User: The target is a NUDIX domain-containing protein from Cytophagales, possibly just one domain of it: MMPREQKILPAVSAAIFNDQGHVLLQQRRDTGKWCIISGHVEFGETVEDAMLREIREEINTAAEIIRLIGVYSMPAFATYDHTDHRVQYITSYFEVKLLEVPDISFTNAETRAWRFFSPDALPADLDQVNPYWLVDALNKQSVFIR

The starting design is a 67-residue minibinder: MKKITKEEAEKALENLDDYEYVKEFAKKHRIPVGYDIEGIEDEELREEAIKYYVDAVRLMILHLVFN

Backbone model:
């Protein structure tokens, strides 16, 4: 019985707030649960390049990075098991503002829906977000290493 | 939309050593720290994840009720 190959990969994610302070969540097609936008960093990109590319690809909207909220790498929350390998992500987590009103009907094979939620009325079914994701985003004064 | 009362928050803060209590409290009040901790197979990693989950719920209670 062979041990699974282990990899460490860079990723990005974003807390995207509108002018009302509502946060944009993505509903995944595979689980029906809600999460924040995330993606891989590709060879040749800075983490900022990757974040803006993911937003363009996923919701076709121009965006501005406001700040780095933190770097998330906790194995308990950053490890994904696949049949033949495991991946631990080191994620650069940004606060982002969209520069135009997004077309939330713009979906893809991985995304069932996009919706802005008030922070006090979030969906019950969140999937695979770091437990500090919202409290860190709401703390404008610090950068967090988790 | 349900607001957490100060009495509810204080009780939850007194019970942070009880993961099931904290998990049910977070679910009831839609505290957004979702992750499938029960799906973590490694016991040591799962125990570590519980500590961080409880801490994140604590911080959200403080932010939502006492900020």
């Amino acid at each position: 019985m062979m041990p699974r190959e282990q990899k460490i990969l860079p990723a990005v994610s974003a807390a995207i707030f509108n002018d009302q302070g509502h946060v944009l969540l993505q509903q995944r097609r595979d689980t029906g649960k809600w999460c924040i936008i995330s993606g891989h960093v590709e060879f040749g990109e800075t983490v900022e390049d990757a974040m803006l590319r993911e937003i363009r690809e996923e919701i076709n909207t121009a965006a501005e990075i406001i700040r780095l909220i933190g770097v998330y790498s906790m194995p308990a929350f950053a490890t994904y098991d696949h049949t033949d390998h495991r991946v631990q992500y080191i994620t650069s987590y940004f606060e982002v503002k969209l520069l135009e009103v997004p077309d939330i009907s713009f979906t893809n094979a991985e995304t069932r829906a996009w919706r802005f939620f008030s922070p006090d009325a979030l969906p019950a079914d969140l999937d695979q977000v770091n437990p500090y994701w919202l409290v860190d985003a709401l703390n404008k004064q610090s950068v967090f290493i988790r | 939309m349900k607001k957490i009362t100060k009495e509810e928050a204080e009780k939850a803060l007194e019970n942070l050593d009880d993961y099931e209590y904290v998990k049910e409290f977070a679910k009831k009040h839609r505290i957004p720290v979702g992750y499938d901790i029960e799906g973590i197979e490694d016991e040591e990693l799962r125990e570590e994840a519980i500590k961080y989950y409880v801490d994140a719920v604590r911080l959200m209670i403080l932010h939502l009720v006492f900020n």

Where do they meet?

Model: The structures and binding outcomes discussed here are all computed predictions, not measurements. The binder's third helix lies across a largely hydrophobic surface, running from target loop residues Met74 to Phe77, past Pro131 and Tyr132, to Leu134, Val135 and Leu138. A binder loop carrying Pro32, Val33 and Tyr35 sits alongside, and binder Met1 reaches target Asp120. Every residue mentioned with a number above 67 belongs to the target, and the rest belong to the binder.

User: What happens to a candidate with the mutations p.Val33Glu and p.Leu45Val?

Model: Predicted affinity rises, making this the current lead, on which further candidates build. Glu33 only grazes target Pro131, where valine rested, and the shorter Val45 keeps Ala76 but loses Pro75. Elsewhere, binder Pro32 gains Leu126 and Met60 gains Leu138, although Pro32's backbone hydrogen bond to Trp133 disappears. These mixed changes don't clearly explain the gain.

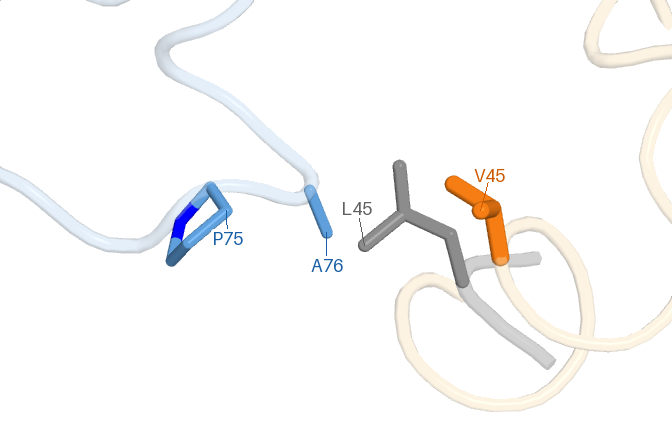
The p.Leu45Val site, with the old side chain in gray, the new one in orange, and target Pro75 and Ala76 in blue. Here and below, any dashes link polar atoms that lie close in one sampled model; the text counts only contacts that most of the models share.

User: How about p.Arg30Gly with p.Leu59Tyr?

Model: Predicted affinity holds about level, so the current lead stays. Gly30 gives up a faint contact with target Asp120. Tyr59 retains leucine's contacts with Tyr132 and Val135, reaches Phe144 and hydrogen-bonds to Asn139, yet the pair brings no net benefit.

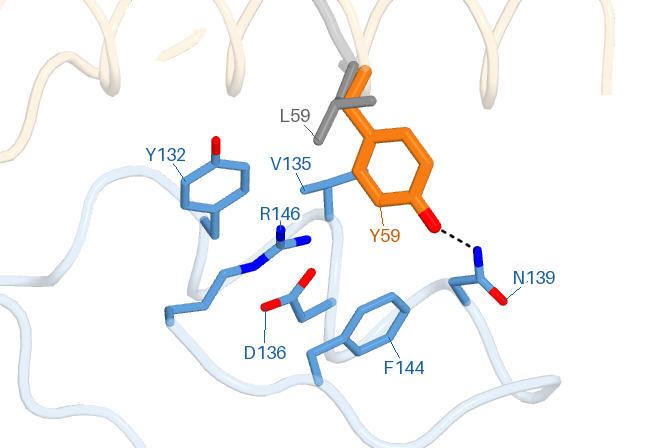
Mutation p.Leu59Tyr among target Tyr132, Val135, Asn139 and Phe144.

User: And p.Val45Tyr with p.Asp55Leu?

Model: Predicted affinity falls sharply, and no reliable bound arrangement emerges. Leucine cannot make Asp55's hydrogen bond to target Tyr132, and tyrosine may be too bulky beside Ala76. Either could be responsible.

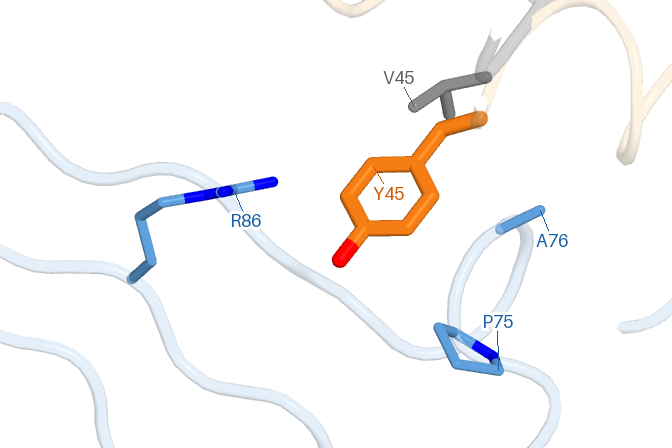
Mutation p.Val45Tyr beside target Pro75, Ala76 and Arg86.

User: What do p.Arg30Val and p.Gly34Ile do?

Model: With these loop mutations, predicted affinity falls. Gly34 makes backbone hydrogen bonds with target Gln128 and Val129, whereas Ile34 leans against Val129 and Pro131. A branched residue may disfavor the backbone shape that glycine allows. Position 30 also trades a marginal contact with Asp120 for one with Leu122.

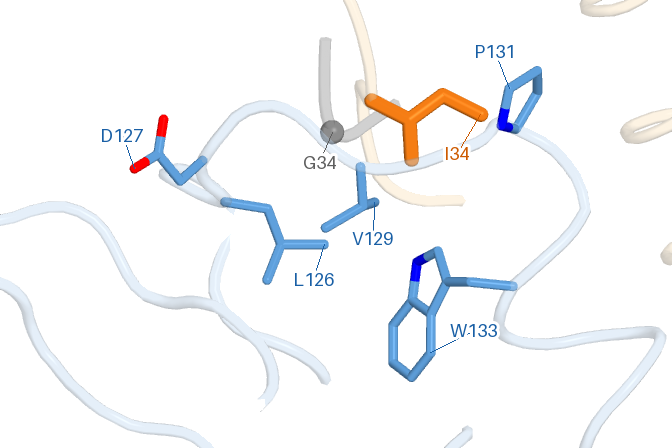
Target Val129, Pro131 and Trp133 around p.Gly34Ile.

User: What about p.Ala56Arg plus p.Met60Leu?

Model: There is a large fall in predicted affinity, with no dependable model of the complex. Ala56 nestles against target Pro131 and Tyr132, where a long, charged arginine probably cannot fit. Replacing Met60 may also disturb its packing against Leu134, Val135 and Leu138.

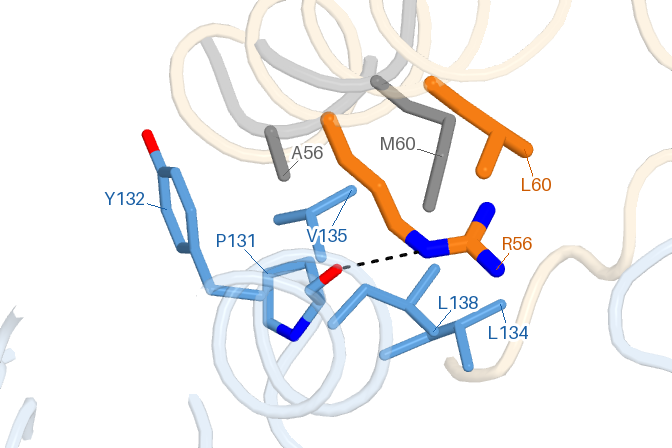
Mutations p.Met60Leu and p.Ala56Arg with target Pro131, Tyr132, Leu134, Val135 and Leu138.

User: How does a candidate with p.Ala49Ser and p.Ala56Tyr fare?

Model: Its predicted affinity falls steeply, and its placement is uncertain. Tyrosine may crowd target Pro131 and Tyr132, while serine puts a polar hydroxyl where Ala49 meets the ring of Phe77.

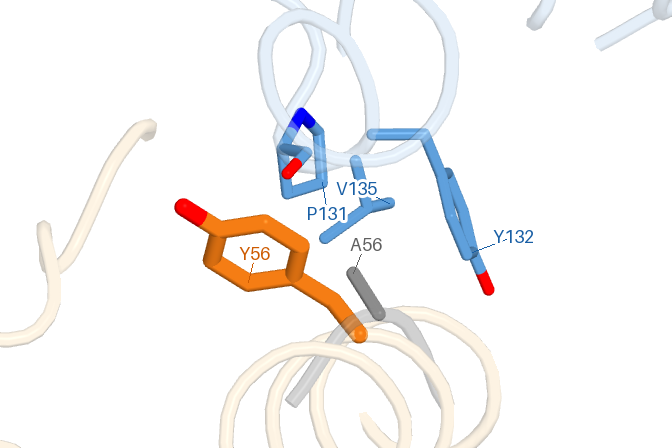
Mutation p.Ala56Tyr near target Pro131, Tyr132 and Val135.

User: And p.Val45Leu together with p.Tyr52Asp?

Model: Predicted affinity rises, and both mutations enter the current lead. The restored Leu45 reaches target Pro75 again as well as Ala76. Asp52 keeps tyrosine's contacts with Phe77 and Tyr132 but leaves Met74, which binder Glu48 now meets. A smaller residue at 52 may let the helix settle better, though its effect can't be separated from leucine's.

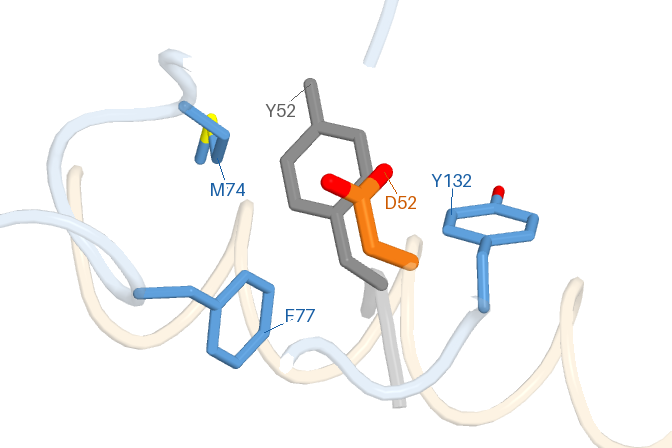
Target Met74, Phe77 and Tyr132 around p.Tyr52Asp.

User: What follows from p.Ile40Gly and p.Leu59Ser?

Model: Predicted affinity falls, and the binder shifts position. Ser59 hydrogen-bonds to target Tyr132 but loses leucine's contact with Val135, while position 40 skims Asp81 instead of Ala76. Binder Glu48 and Asp52 part from Met74 and Tyr132, respectively. The new hydrogen bond apparently doesn't repay the lost packing.

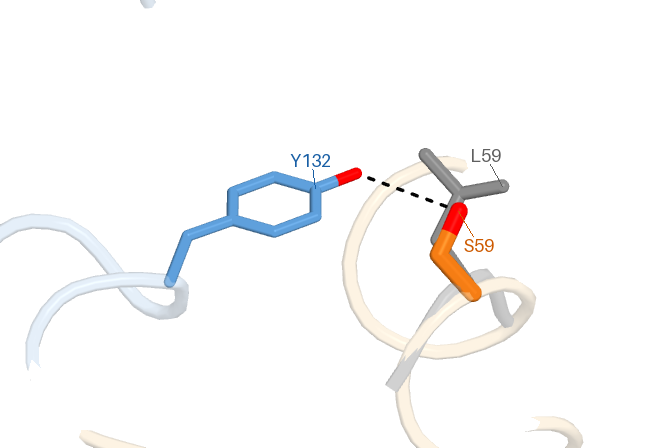
Mutation p.Leu59Ser beside target Tyr132, with the old binder laid onto the new pose.

User: Suppose the mutations are p.Leu45Glu and p.His63Lys.

Model: Then predicted affinity falls a long way, leaving no trustworthy pose. Both put charge against nonpolar surface, a plausible cost: Leu45 otherwise covers target Pro75 and Ala76, and His63 rests on Leu138.

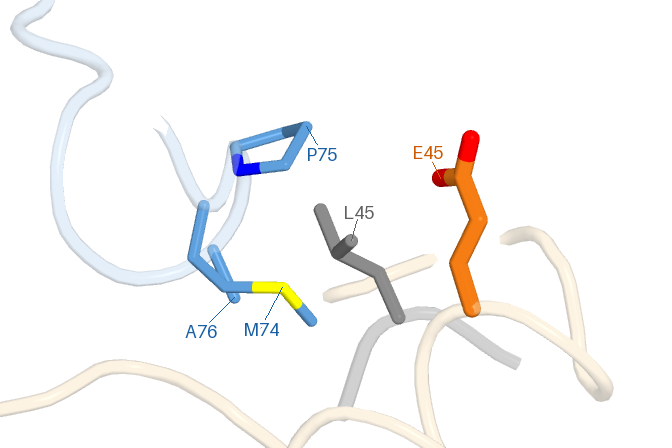
Mutation p.Leu45Glu with target Met74, Pro75 and Ala76.

User: What about p.Asp52Ile and p.Ala56Leu?

Model: Predicted affinity falls sharply, and the binder can't be placed reliably. Both original residues touch target Tyr132. Added hydrophobic bulk helps only where it fits, and leucine probably exceeds the space Ala56 occupies beside Pro131.

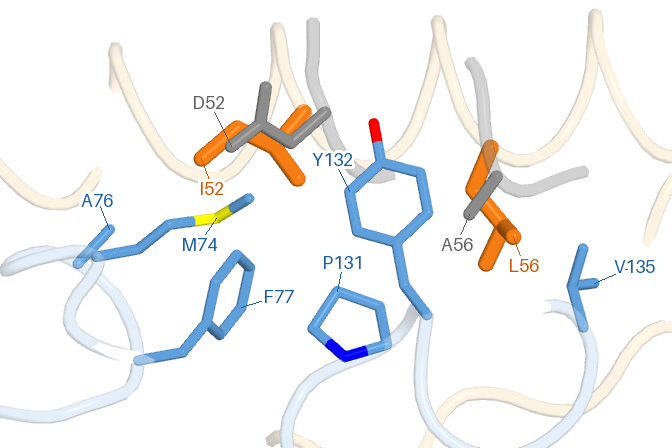
Mutations p.Asp52Ile and p.Ala56Leu facing target Met74, Phe77, Pro131 and Tyr132.

User: And p.Ala56Phe with p.His63Arg?

Model: The fall in predicted affinity is large, again without a credible complex. A phenyl ring likely collides with target Pro131 or Tyr132, though arginine replacing histidine beside Leu138 may contribute.

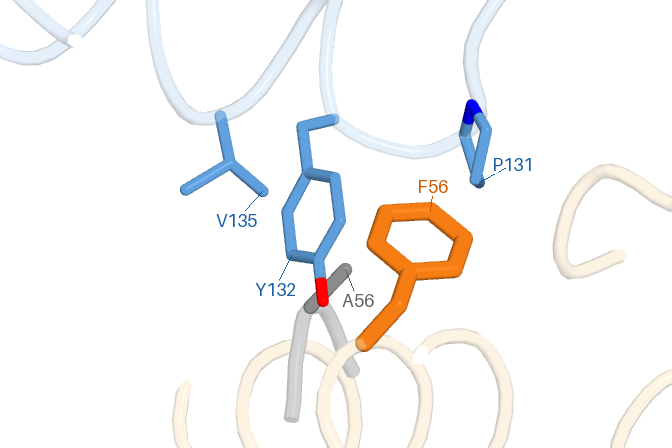
Target Pro131, Tyr132 and Val135 around p.Ala56Phe.

User: How do p.His29Phe and p.Glu33Ser compare with the current lead?

Model: Predicted affinity rises, so this candidate takes over. Phe29, in the second helix, brushes target Asp120, whereas histidine had no consistent partner. Ser33 grazes Leu126, as glutamate did, and also Ala124. Binder Met1 gains Ala121 but loses Leu134 and its backbone hydrogen bonds with Pro119 and Asp120. The contacts offer no clear reason for the improvement.

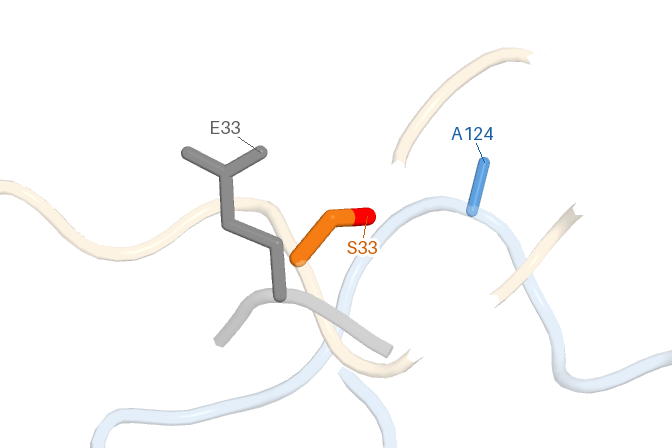
Mutation p.Glu33Ser near target Ala124.

User: What happens with p.Leu45Lys and p.Ala56Gly?

Model: Predicted affinity falls steeply. Lys45 loses leucine's hold on target Pro75 and Ala76, and Gly56 scarcely reaches Pro131 and Tyr132. Binder Asp52 also moves from Tyr132 to Met74. Glycine removes a packing methyl group and tends to loosen helices, so position 56 can probably be too small as well.

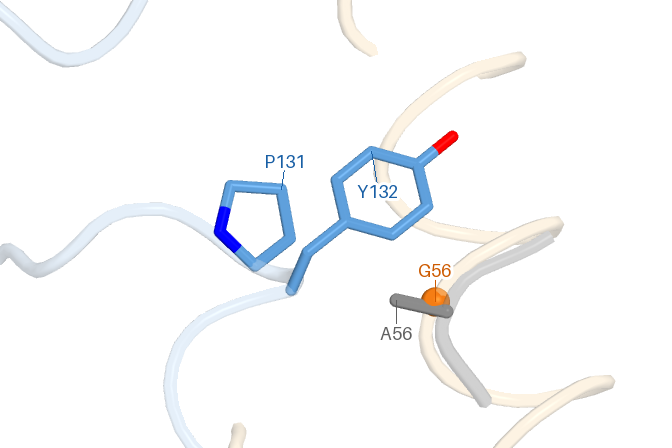
Mutation p.Ala56Gly opposite target Pro131 and Tyr132.

User: And p.Asp36Asn with p.Asp52Tyr?

Model: For this pair, predicted affinity falls. Position 36 stays in glancing contact with target Gln128, while Tyr52 keeps Tyr132 and adds Met74. The added contact doesn't explain the decline, but both comparisons of tyrosine with aspartate at 52 favor the candidate with aspartate, each with another mutation present.

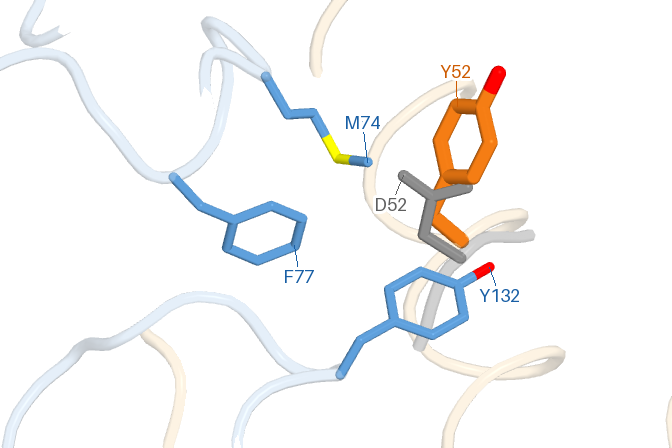
Mutation p.Asp52Tyr among target Met74, Phe77 and Tyr132.

User: What do p.Arg30Gln and p.Ala56Ser give?

Model: A fall in predicted affinity. In the current lead, Arg30 lies against target Ala121 and hydrogen-bonds to the backbone of Leu122, and glutamine does neither. Ser56 preserves alanine's contacts with Pro131 and Tyr132. The binder gains hydrogen bonds to the target backbone elsewhere, but Pro32 and Tyr35 lose some packing, so the cost may lie partly in that loop.

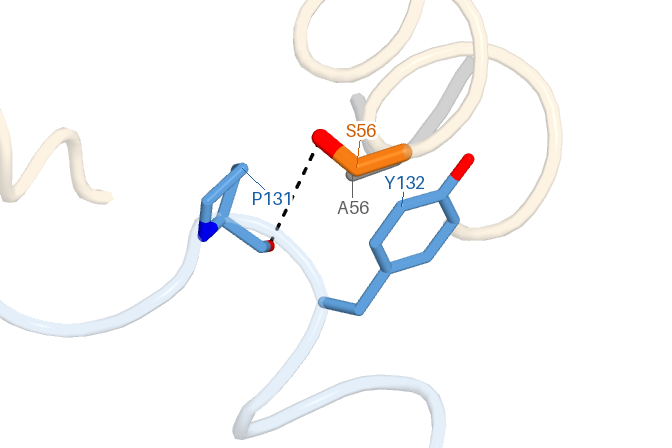
Target Pro131 and Tyr132 beside p.Ala56Ser.

User: How about p.Ala56Pro plus p.Leu59Trp?

Model: Predicted affinity falls heavily. Pro56 retains target Pro131 and Tyr132 and adds Val135, but proline within a helix breaks backbone hydrogen bonding and may distort it. Trp59 keeps Val135 and trades Tyr132 for Leu138, which binder His63 no longer touches.

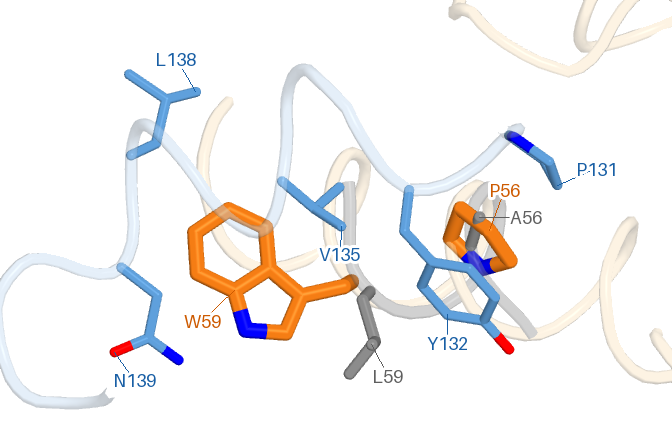
Mutations p.Ala56Pro and p.Leu59Trp with target Pro131, Tyr132, Val135 and Leu138.

User: And a candidate carrying p.Ser33Glu and p.Asp55Ser?

Model: Its predicted affinity falls. Ser55 still touches and hydrogen-bonds to target Tyr132, and Glu33 loses only a faint contact with Leu126, so the contacts say little. Aspartate may be the better hydrogen-bond acceptor, or glutamate may suit position 33 less well than serine.

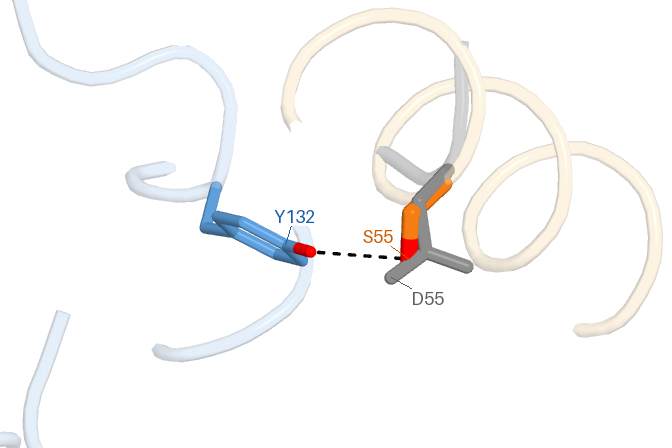
Mutation p.Asp55Ser next to target Tyr132.

User: What is the effect of p.Arg30Leu with p.Ala56Gln?

Model: Predicted affinity falls sharply, and the binder sits differently. Gln56 keeps target Tyr132 and hydrogen-bonds to Arg146 but leaves Pro131, while binder Asp55 loses its hydrogen bond to Tyr132. Leu30 gives up arginine's contacts with Ala121 and Leu122 and merely skims Val135. Accommodating glutamine may push the helix out of place.

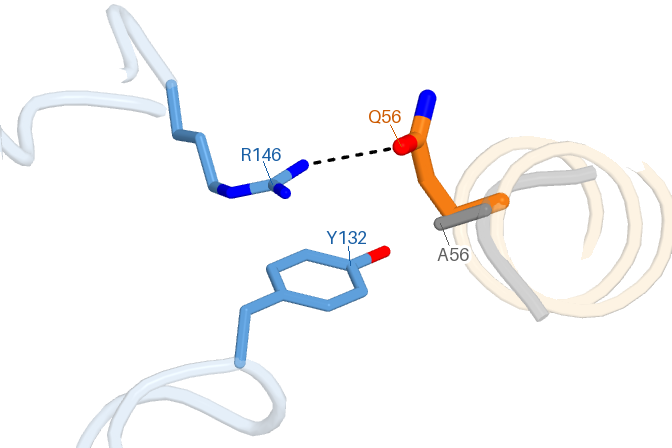
Mutation p.Ala56Gln with target Tyr132 and Arg146, the old binder superimposed on the new pose.

User: What about p.Leu45Phe and p.Ala56Asp?

Model: Predicted affinity falls far below that of the current lead, with no reliable pose. Aspartate would probably bury a charge where alanine meets target Pro131 and Tyr132, and phenylalanine may fit Pro75 and Ala76 less well than leucine.

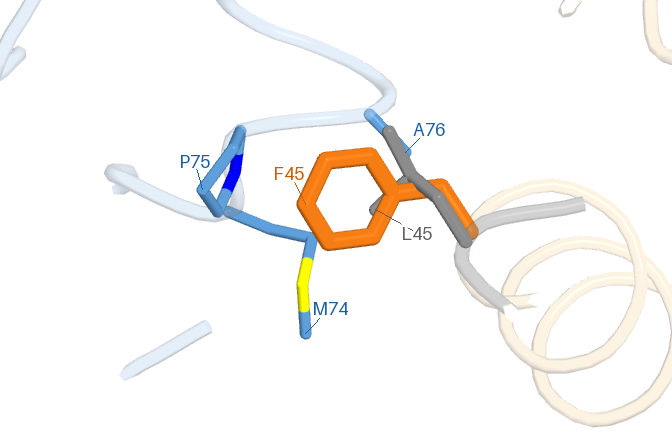
Target Met74, Pro75 and Ala76 around p.Leu45Phe.

User: Which design comes out best overall?

Model: The current lead, which differs from the start by p.His29Phe, p.Val33Ser and p.Tyr52Asp. Its predicted affinity is far higher than the starting design's, and its interface is modelled with confidence.

Its sequence is: MKKITKEEAEKALENLDDYEYVKEFAKKFRIPSGYDIEGIEDEELREEAIKDYVDAVRLMILHLVFN

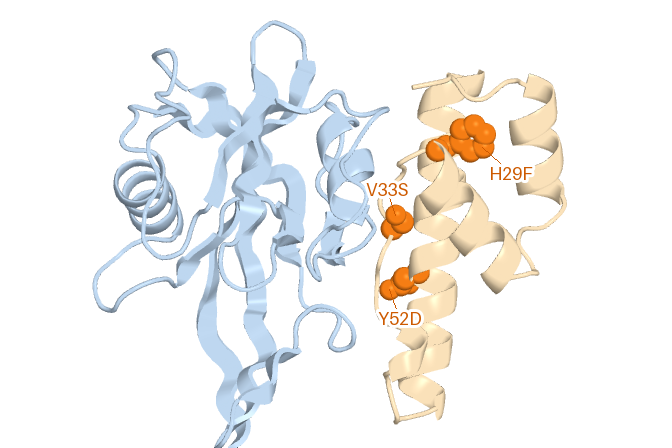
The whole final complex, with the target pale blue, the binder pale orange and the side chains that differ from the start as orange spheres.

User: So what does this target want from a binder?

Model: The predictions favor a helix fitted closely against target Pro131 and Tyr132, with nonpolar packing on either side. Because the mutations come in pairs, preferences at single positions remain inferences.

The most consistent pattern is alanine at binder position 56. Every candidate replacing it has lower predicted affinity, with the mildest fall for the one carrying serine. Around it, the favored design has Asp55 hydrogen-bonding to target Tyr132, a compact Asp52 touching that same residue, and Leu59 bridging Tyr132 and Val135.

Toward one end of the helix, Leu45 covers target Pro75 and Ala76, though valine also appears tolerated, while Glu48 meets Met74 and Ala49 meets Phe77. Toward the other, Met60 spans Leu134, Val135 and Leu138, with His63 also on Leu138. In the binder loop, the predictions favor Arg30 bonding to the target backbone, Pro32 and Tyr35 for packing, serine at 33 and glycine at 34.

They argue against bulk, charge, glycine or proline at 56, charged or aromatic residues at 45, lysine or arginine at 63, and a side chain at 55 that cannot hydrogen-bond. Extra contacts alone don't reliably raise predicted affinity here, and keeping the helix closely seated appears to matter more.